# Side-chain edits in a minibinder against a PadR-family regulator

The target was a bacterial transcription regulator containing a PadR N-terminal domain.

Target sequence: MANYLGEFEIIVLAALVRLGDDAYGVSINDEIESRTGRTSSVGALYTTLSRLSAKGYVRSRLGEATPQRGGRAKKYFEITSEGLASLEQSARVLHGMLGGIAGWPQKAPG

Starting binder, 81 residues: SGNIVTPEEAAEYFRQIDALGAEALEINKYAKPGDEKGMAALRSILKQAEALRPKADAENQQLAEVTMELASEVLKKLSKQ

Computed backbone of the complex, before any changes:
């Protein structure tokens, strides 16, 4: 528990890697839904981002405000080098446990 | 710092704000740009979250803020500006 990522933390970090510098609330949600079919709650997503930030795995920045509307600057999220290392370690562990299981995953059609 | 509320009041603020976020995400999933009903619902979500925020405890104030940020992003996406 203390030194590994939870499943949703892995999913969120991977979404940040895929999105690069374009990761914000809606884009992260869309990437996760597109890749996994999983819809998360706003609370779950932002709580997870906050926890990852506290671990030093995620940092945030404010993007430029849109001058036309005088509007709120968009908050972007980026994976840190420590976060990437943790994600890579978790991926290696899962690959090691899941690899070579006979007949799994089940093949289509059917 | 947020308001001091009972645990039951905090749970009720959470339920209301969480439901607004769920509605915003549902609209994001299915609505297409130009969907006037979706945009009106998002404006209502923003108004409701804004009304709840100053009354809630600190944690729910933060949830209301991120919910409004997300709803605004969805509204912008549907508006095709």
């Amino acid at each position: 528990m203390a030194n590994y990522l939870g499943e949703f933390e892995i999913i969120v970090l991977a979404a940040l890697v895929r999105l690069g510098d374009d990761a914000y609330g809606v884009s992260i949600n869309d990437e996760i839904e597109s890749r996994t079919g999983r819809t998360s709650s706003v609370g779950a997503l932002y709580t997870t981002l906050s926890r990852l930030s506290a671990k030093g795995y995620v940092r945030s920045r404010l993007g430029e405000a849109t001058p036309q509307r005088g509007g709120r600057a968009k908050k972007y999220f980026e994976i840190t080098s420590e976060g990437l290392a943790s994600l890579e370690q978790s991926a290696r562990v899962l690959h090691g446990m899941l690899g070579g299981i006979a007949g799994w995953p089940q093949k289509a059609p059917g | 710092s947020g308001n001091i509320v009972t645990p039951e009041e905090a749970a009720e603020y959470f339920r209301q704000i969480d439901a607004l976020g769920a509605e915003a995400l549902e609209i994001n999933k299915y609505a297409k740009p130009g969907d006037e009903k979706g945009m009106a619902a998002l404006r209502s979500i923003l108004k409701q979250a804004e009304a709840l925020r100053p009354k809630a405890d600190a944690e729910n104030q933060q949830l209301a803020e991120v919910t409004m940020e997300l709803a605004s992003e969805v509204l912008k996406k549907l508006s095709k500006q």

The site on the target included a helical surface formed by G25, V26, N29, D30, E33, V42, G43 and Y46, with Y24, S40 and S41 in adjoining loops. Strand residues T66, R72, K74 and K75, together with loop residues Q68 and R69, added a positively charged stretch. The binder faced the target with helices 1 and 3.

Each round edited the best design so far, called the parent, and was compared with it. All structures and outcomes were computed rather than measured, so every statement about binding is a prediction from a modeled interface.

## Round 1: G21->Y

Tyrosine replaced G21 in binder helix 1, which grazed target V42. The variant underperformed badly in silico and could not be placed reliably on the target. Glycine probably let the helix approach more closely than a large ring would allow.

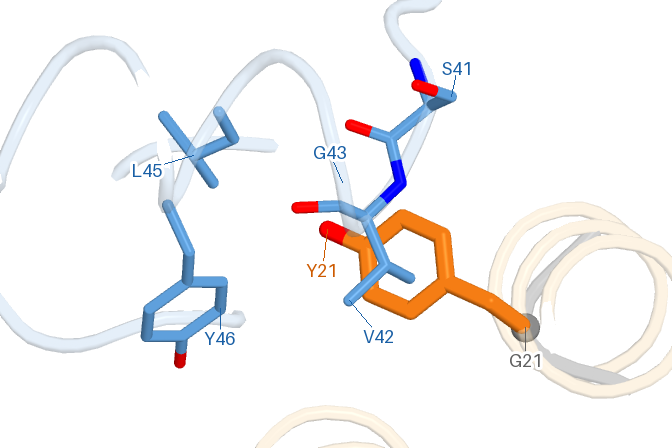
G21->Y overlaid on the parent's pose near target V42 and Y46, with the old residue gray, the new one orange and target residues blue. Only one of the repeated predictions is pictured each time, with dashes for its possible hydrogen bonds; only those that persist from model to model count as bonds in the text.

## Round 2: E69->G

Binder E69, in slight contact with target R72, became glycine. Predicted affinity fell sharply, and no dependable binding mode emerged. The edit removed an acid beside the target's basic stretch, and the flexibility of glycine may also have loosened helix 3.

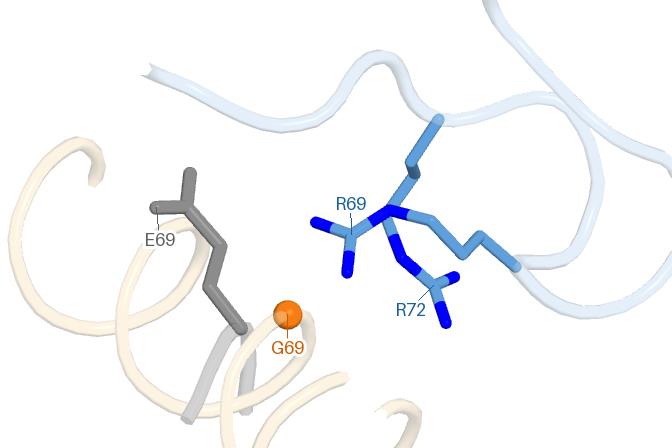
E69->G beside target R69 and R72.

## Round 3: E73->R

Arginine replaced binder E73, which lay against target Y24 and V26 and hydrogen-bonded to the V26 backbone. This design fell far behind the parent in silico, and its placement was uncertain. An arginine side chain cannot accept a hydrogen bond as a carboxylate does, and nearby target K74 may have repelled it.

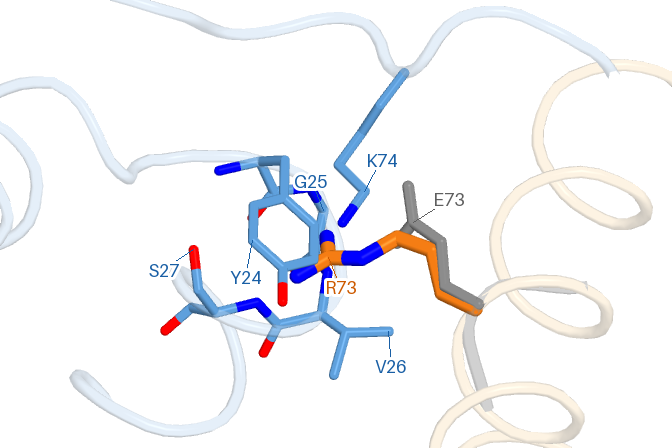
E73->R overlaid on the parent's pose near target Y24, V26 and K74.

## Round 4: N28->H/G38->A

Binder N28, hydrogen-bonded to target D30, became histidine, while G38 in helix 2, without a lasting target contact, became alanine. Predicted affinity was essentially unchanged, and the parent stayed. H28 kept the bond and reached target V26. Binder K29 gained a salt bridge to target E33, while binder L25 lost touch with target S41, so the changes may have balanced.

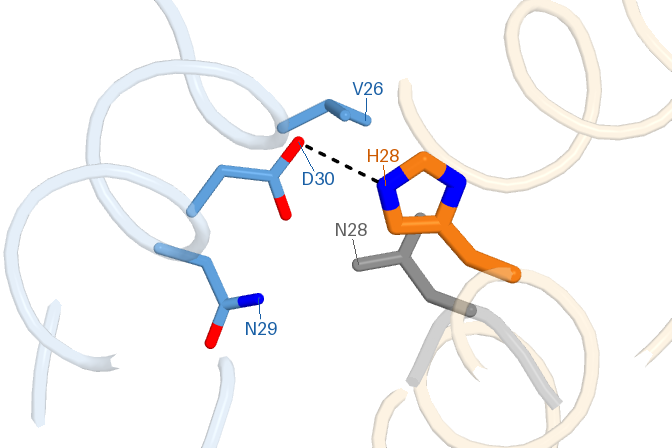
N28->H beside target V26, N29 and D30.

## Round 5: V66->N

In binder helix 3, V66 rested against target Y46 and was changed to asparagine. The variant outperformed the parent in silico and took its place. N66 met the same tyrosine, so the contacts did not explain the gain. A polar side chain may have been better suited to a partly exposed position.

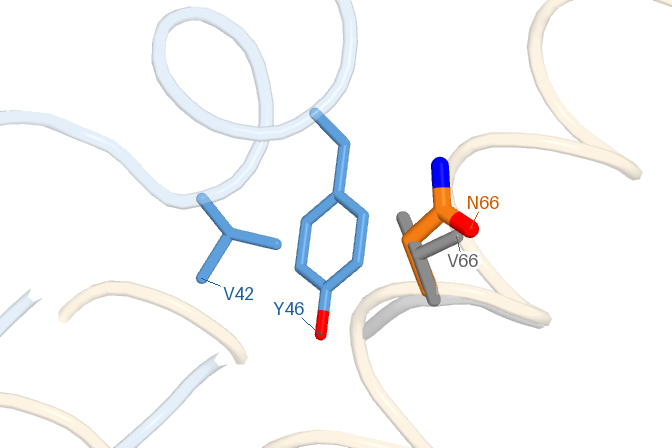
V66->N beside target V42 and Y46.

## Round 6: E73->I

Isoleucine replaced binder E73, which in this parent contacted target Y24 and V26 and formed a salt bridge with target K74. Predicted affinity decreased, and the edit was dropped. I73 touched the same residues but lacked the charge pairing. New contacts from binder F14, D18 and L63 around target V42 and G43 apparently did not compensate.

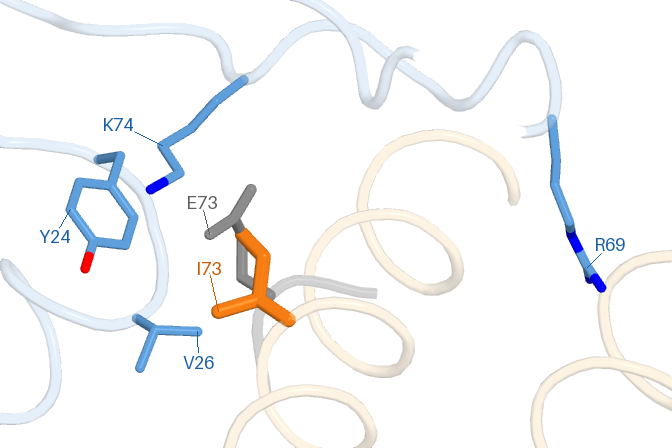
E73->I among target Y24, V26 and K74.

## Round 7: K29->G/L63->F

Binder K29, which brushed target E33 and T39, became glycine, and binder L63, just within reach of target G43, became phenylalanine. The pair underperformed by a wide margin in silico, leaving no trustworthy complex. Either a loosened helix 1 or crowding near target G43 could have been responsible.

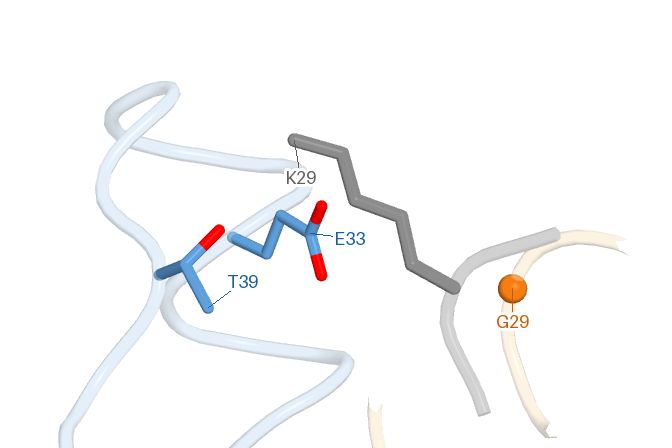
K29->G near target E33 and T39.

## Round 8: E69->D

Binder E69, now hydrogen-bonded to the backbone of target K75, was shortened to aspartate. Predicted affinity increased, and the edit was carried forward. D69 formed a salt bridge with target R72. Taken with the glycine result, this suggested that an acid was useful here and that the shorter one positioned its charge better.

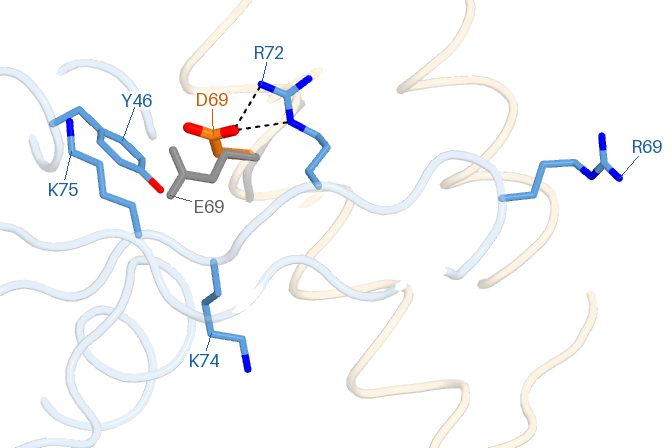
E69->D near target R72, K74 and K75.

## Round 9: D18->L

Leucine replaced D18 in binder helix 1, which had only a glancing contact with target S41. A steep drop in predicted affinity followed, with no reliable docking. So slight a contact did not explain the size of the loss.

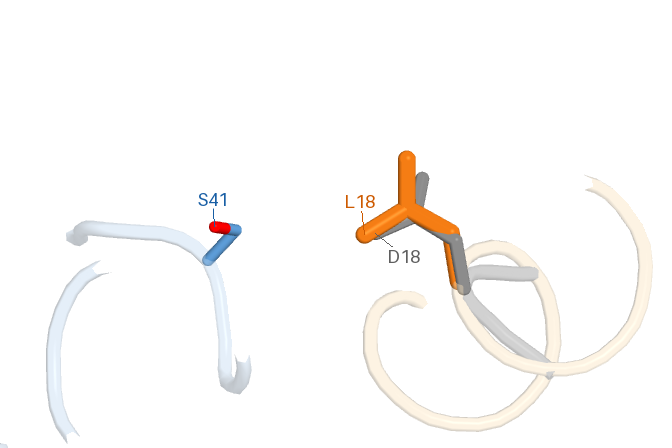
D18->L overlaid on the parent's pose beside target S41.

## Round 10: D18->W

The same binder aspartate near target S41 became tryptophan. This variant also underperformed heavily in silico and had no well-defined position on the target. Since hydrophobic residues of different sizes fared alike, the charge or polarity of D18 probably mattered.

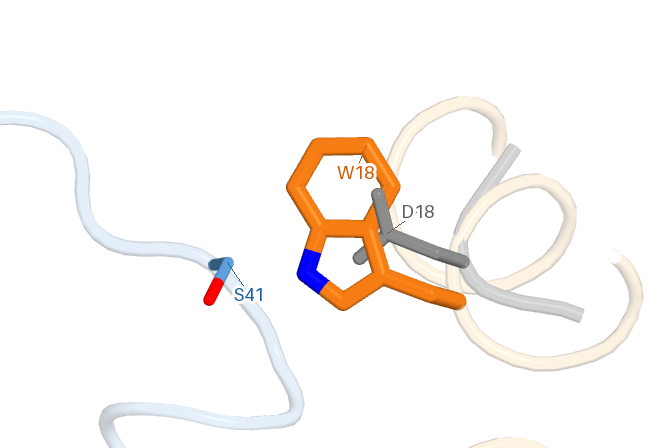
D18->W beside target S41.

## Round 11: L25->Y

Binder L25, nestled against target S41 and V42, became tyrosine. Predicted affinity decreased greatly, and the arrangement of the complex became uncertain. Leucine likely fitted beside the valine in a way that a longer, rigid ring could not.

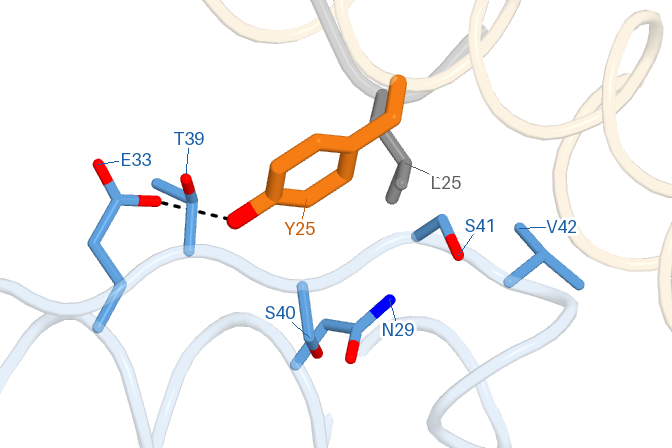
L25->Y near target N29, S41 and V42.

## Round 12: E65->Y/T67->Y

Tyrosines replaced binder E65, a salt-bridge partner of target R72, and binder T67, which skimmed target V42. In silico, the variant trailed the parent by far and gave no credible binding mode. The lost charge pair and the added bulk were both plausible causes.

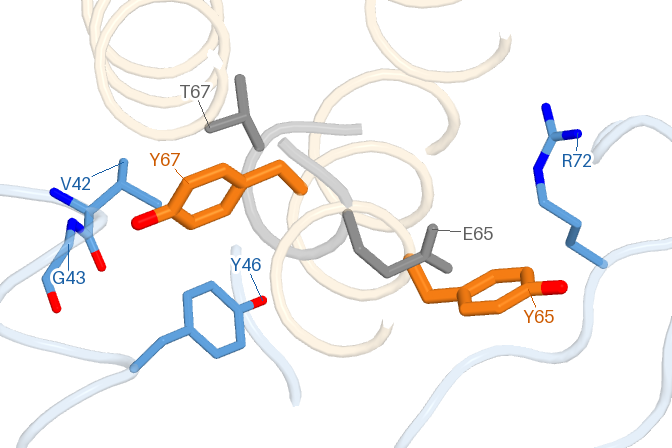
E65->Y/T67->Y near target V42, Y46 and R72.

## Round 13: D69->L/V74->R

Binder D69, paired with target R72, became leucine, and binder V74, lightly touching target V26, became arginine. Predicted affinity plunged, and the binder could not be positioned with confidence. Loss of the acid would fit the earlier results at position 69, although the new arginine could also have contributed.

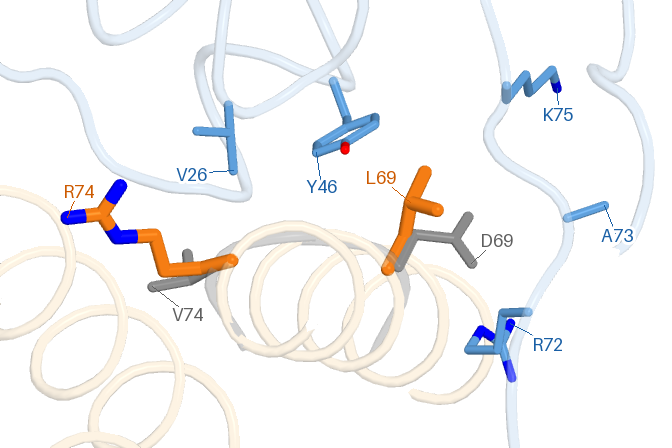
D69->L/V74->R overlaid on the parent's pose near target V26, Y46 and R72.

## Round 14: E73->L

Leucine replaced binder E73, which here leaned on target Y24 and V26 and hydrogen-bonded to the backbone of target G25 and V26. The design underperformed severely in silico, with no settled placement. Backbone NH groups at the start of a helix welcome a carboxylate, which may be why arginine, isoleucine and leucine all fell short. Why isoleucine cost less was unclear.

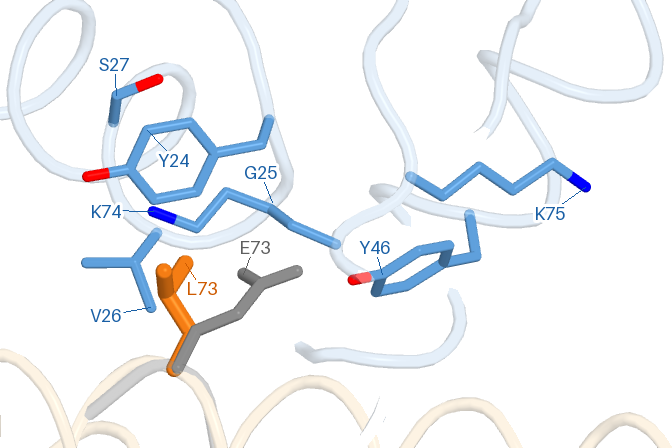
E73->L overlaid on the parent's pose near target Y24, G25 and V26.

## Round 15: L70->F/K76->E

Binder L70, lying against target V26 and V42, became phenylalanine, and binder K76, close to the like-charged target K74, became glutamate. The combination outperformed the parent in silico, and both edits were kept.

F70 retained the valine contacts and extended to target G25, N29 and Y46. E76 lay along target Q68 and R69 and formed salt bridges with target R69 and K74. Binder S72 also reached target R69, while binder K29 left target E33. Fuller packing and relief of charge repulsion may both have helped, but neither edit was tested alone.

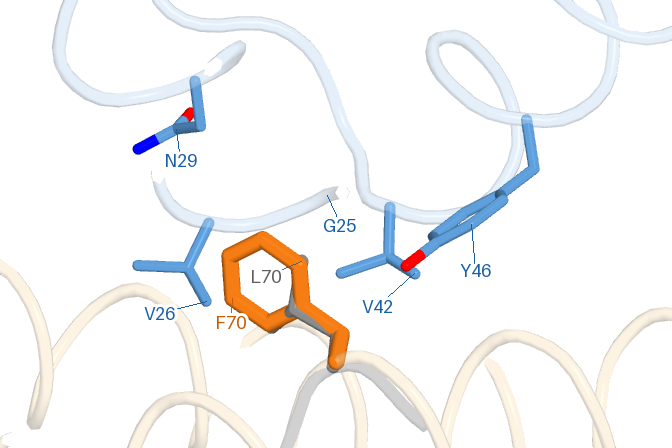
L70->F among target G25, V26, N29, V42 and Y46.

## Round 16: E26->H/N66->D

Binder E26, which had no stable target contact, became histidine, and binder N66, against target Y46, became aspartate. Predicted affinity held about level, so neither edit was adopted. H26 made no lasting contact, and D66 still met the tyrosine. Position 66 appeared to tolerate either small polar residue.

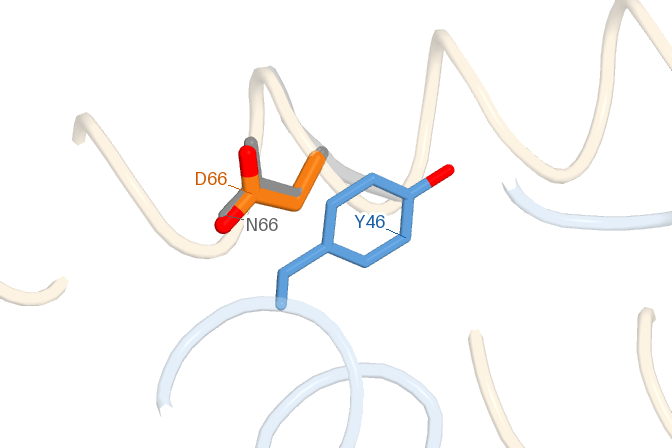
N66->D beside target Y46.

## Round 17: G21->W/S72->H

Tryptophan replaced binder G21, at the edge of target V42, and histidine replaced binder S72, which touched target R69. The result was a large decrease in predicted affinity.

W21 hydrogen-bonded to the backbone of target S40 and pressed against target S41, V42 and Y46, while H72 kept the arginine contact. However, binder L25 lost target S41 and V42, and binder M68 lost target R72. In keeping with the tyrosine result, bulk at position 21 probably displaced existing packing, though an effect of H72 could not be excluded.

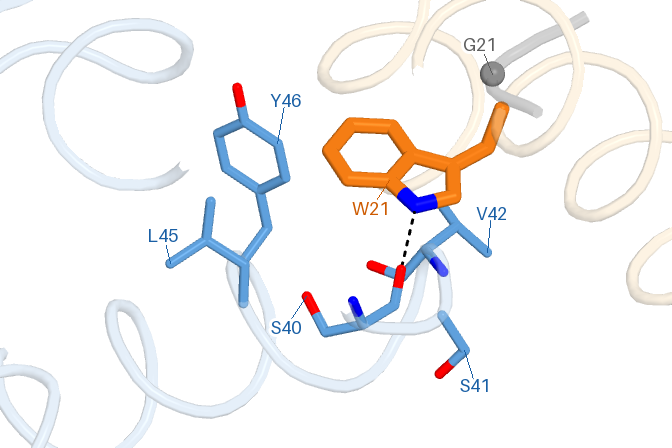
G21->W near target S40, S41, V42 and Y46.

## Round 18: E76->M

Binder E76, which touched target Q68 and paired with target R69 and K74, became methionine. The variant roughly matched the parent in silico and was not retained. M76 kept only the Q68 contact, and binder K29 regained target E33. The salt bridges therefore seemed dispensable, so the gain in round 15 may have come from F70, removal of the lysine, or both.

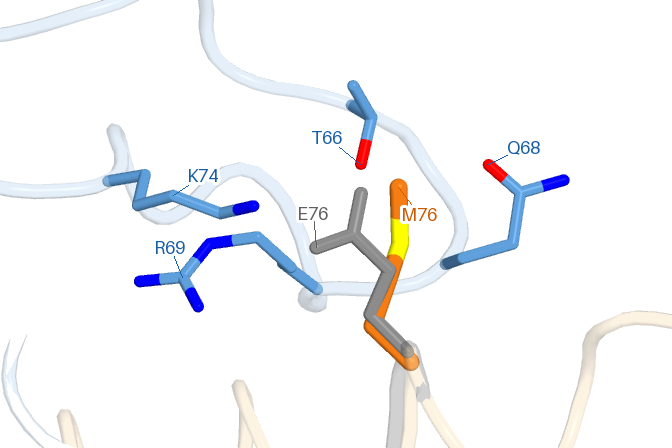
E76->M near target Q68, R69 and K74.

## Round 19: K77->Q

Glutamine replaced binder K77, which formed a salt bridge with target D30. Predicted affinity hardly moved, and the parent remained. Q77 only grazed target Y24, V26 and D30. The bridge probably contributed little, as is common for charge pairs exposed to water.

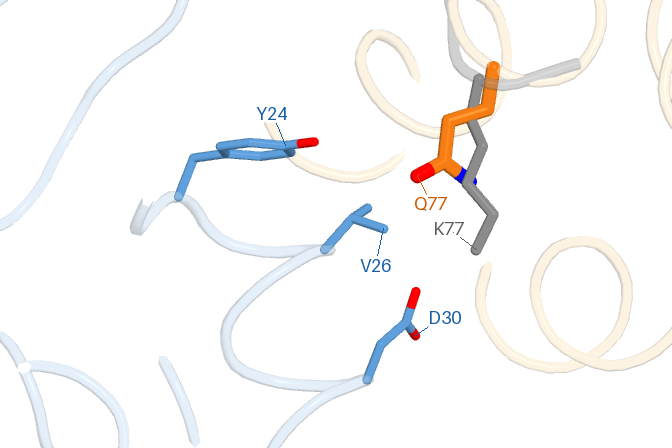
K77->Q near target Y24, V26 and D30.

## The design with V66->N/E69->D/L70->F/K76->E

The best design overall came from round 15. It far outperformed the starting binder in silico, and its interface was predicted with confidence.

Final sequence: SGNIVTPEEAAEYFRQIDALGAEALEINKYAKPGDEKGMAALRSILKQAEALRPKADAENQQLAENTMDFASEVLEKLSKQ

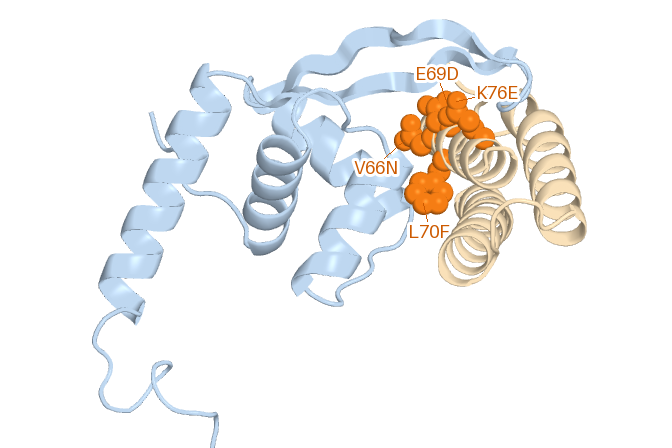
The final complex, with the target pale blue, the binder pale orange and side chains that differ from the start as orange spheres.

## What the predictions favored

On binder helix 3, the predictions favored glutamate at 73 against the backbone of target G25 and V26, and aspartate at 69 facing target R72. Binder E65 shared that arginine, though its role was never isolated. A small polar residue suited position 66 beside target Y46. Phenylalanine at 70, spanning target V26, V42 and Y46, did well together with an acidic or neutral residue at 76.

On binder helix 1, the predictions favored keeping aspartate at 18, glycine at 21 and leucine at 25, all near target S41 or V42. Binder positions 28 and 77 tolerated the polar replacements tried.

The changes to avoid were large aromatic rings at binder positions 21 and 25, hydrophobic residues at 18, and removal of the acid at 69 or 73.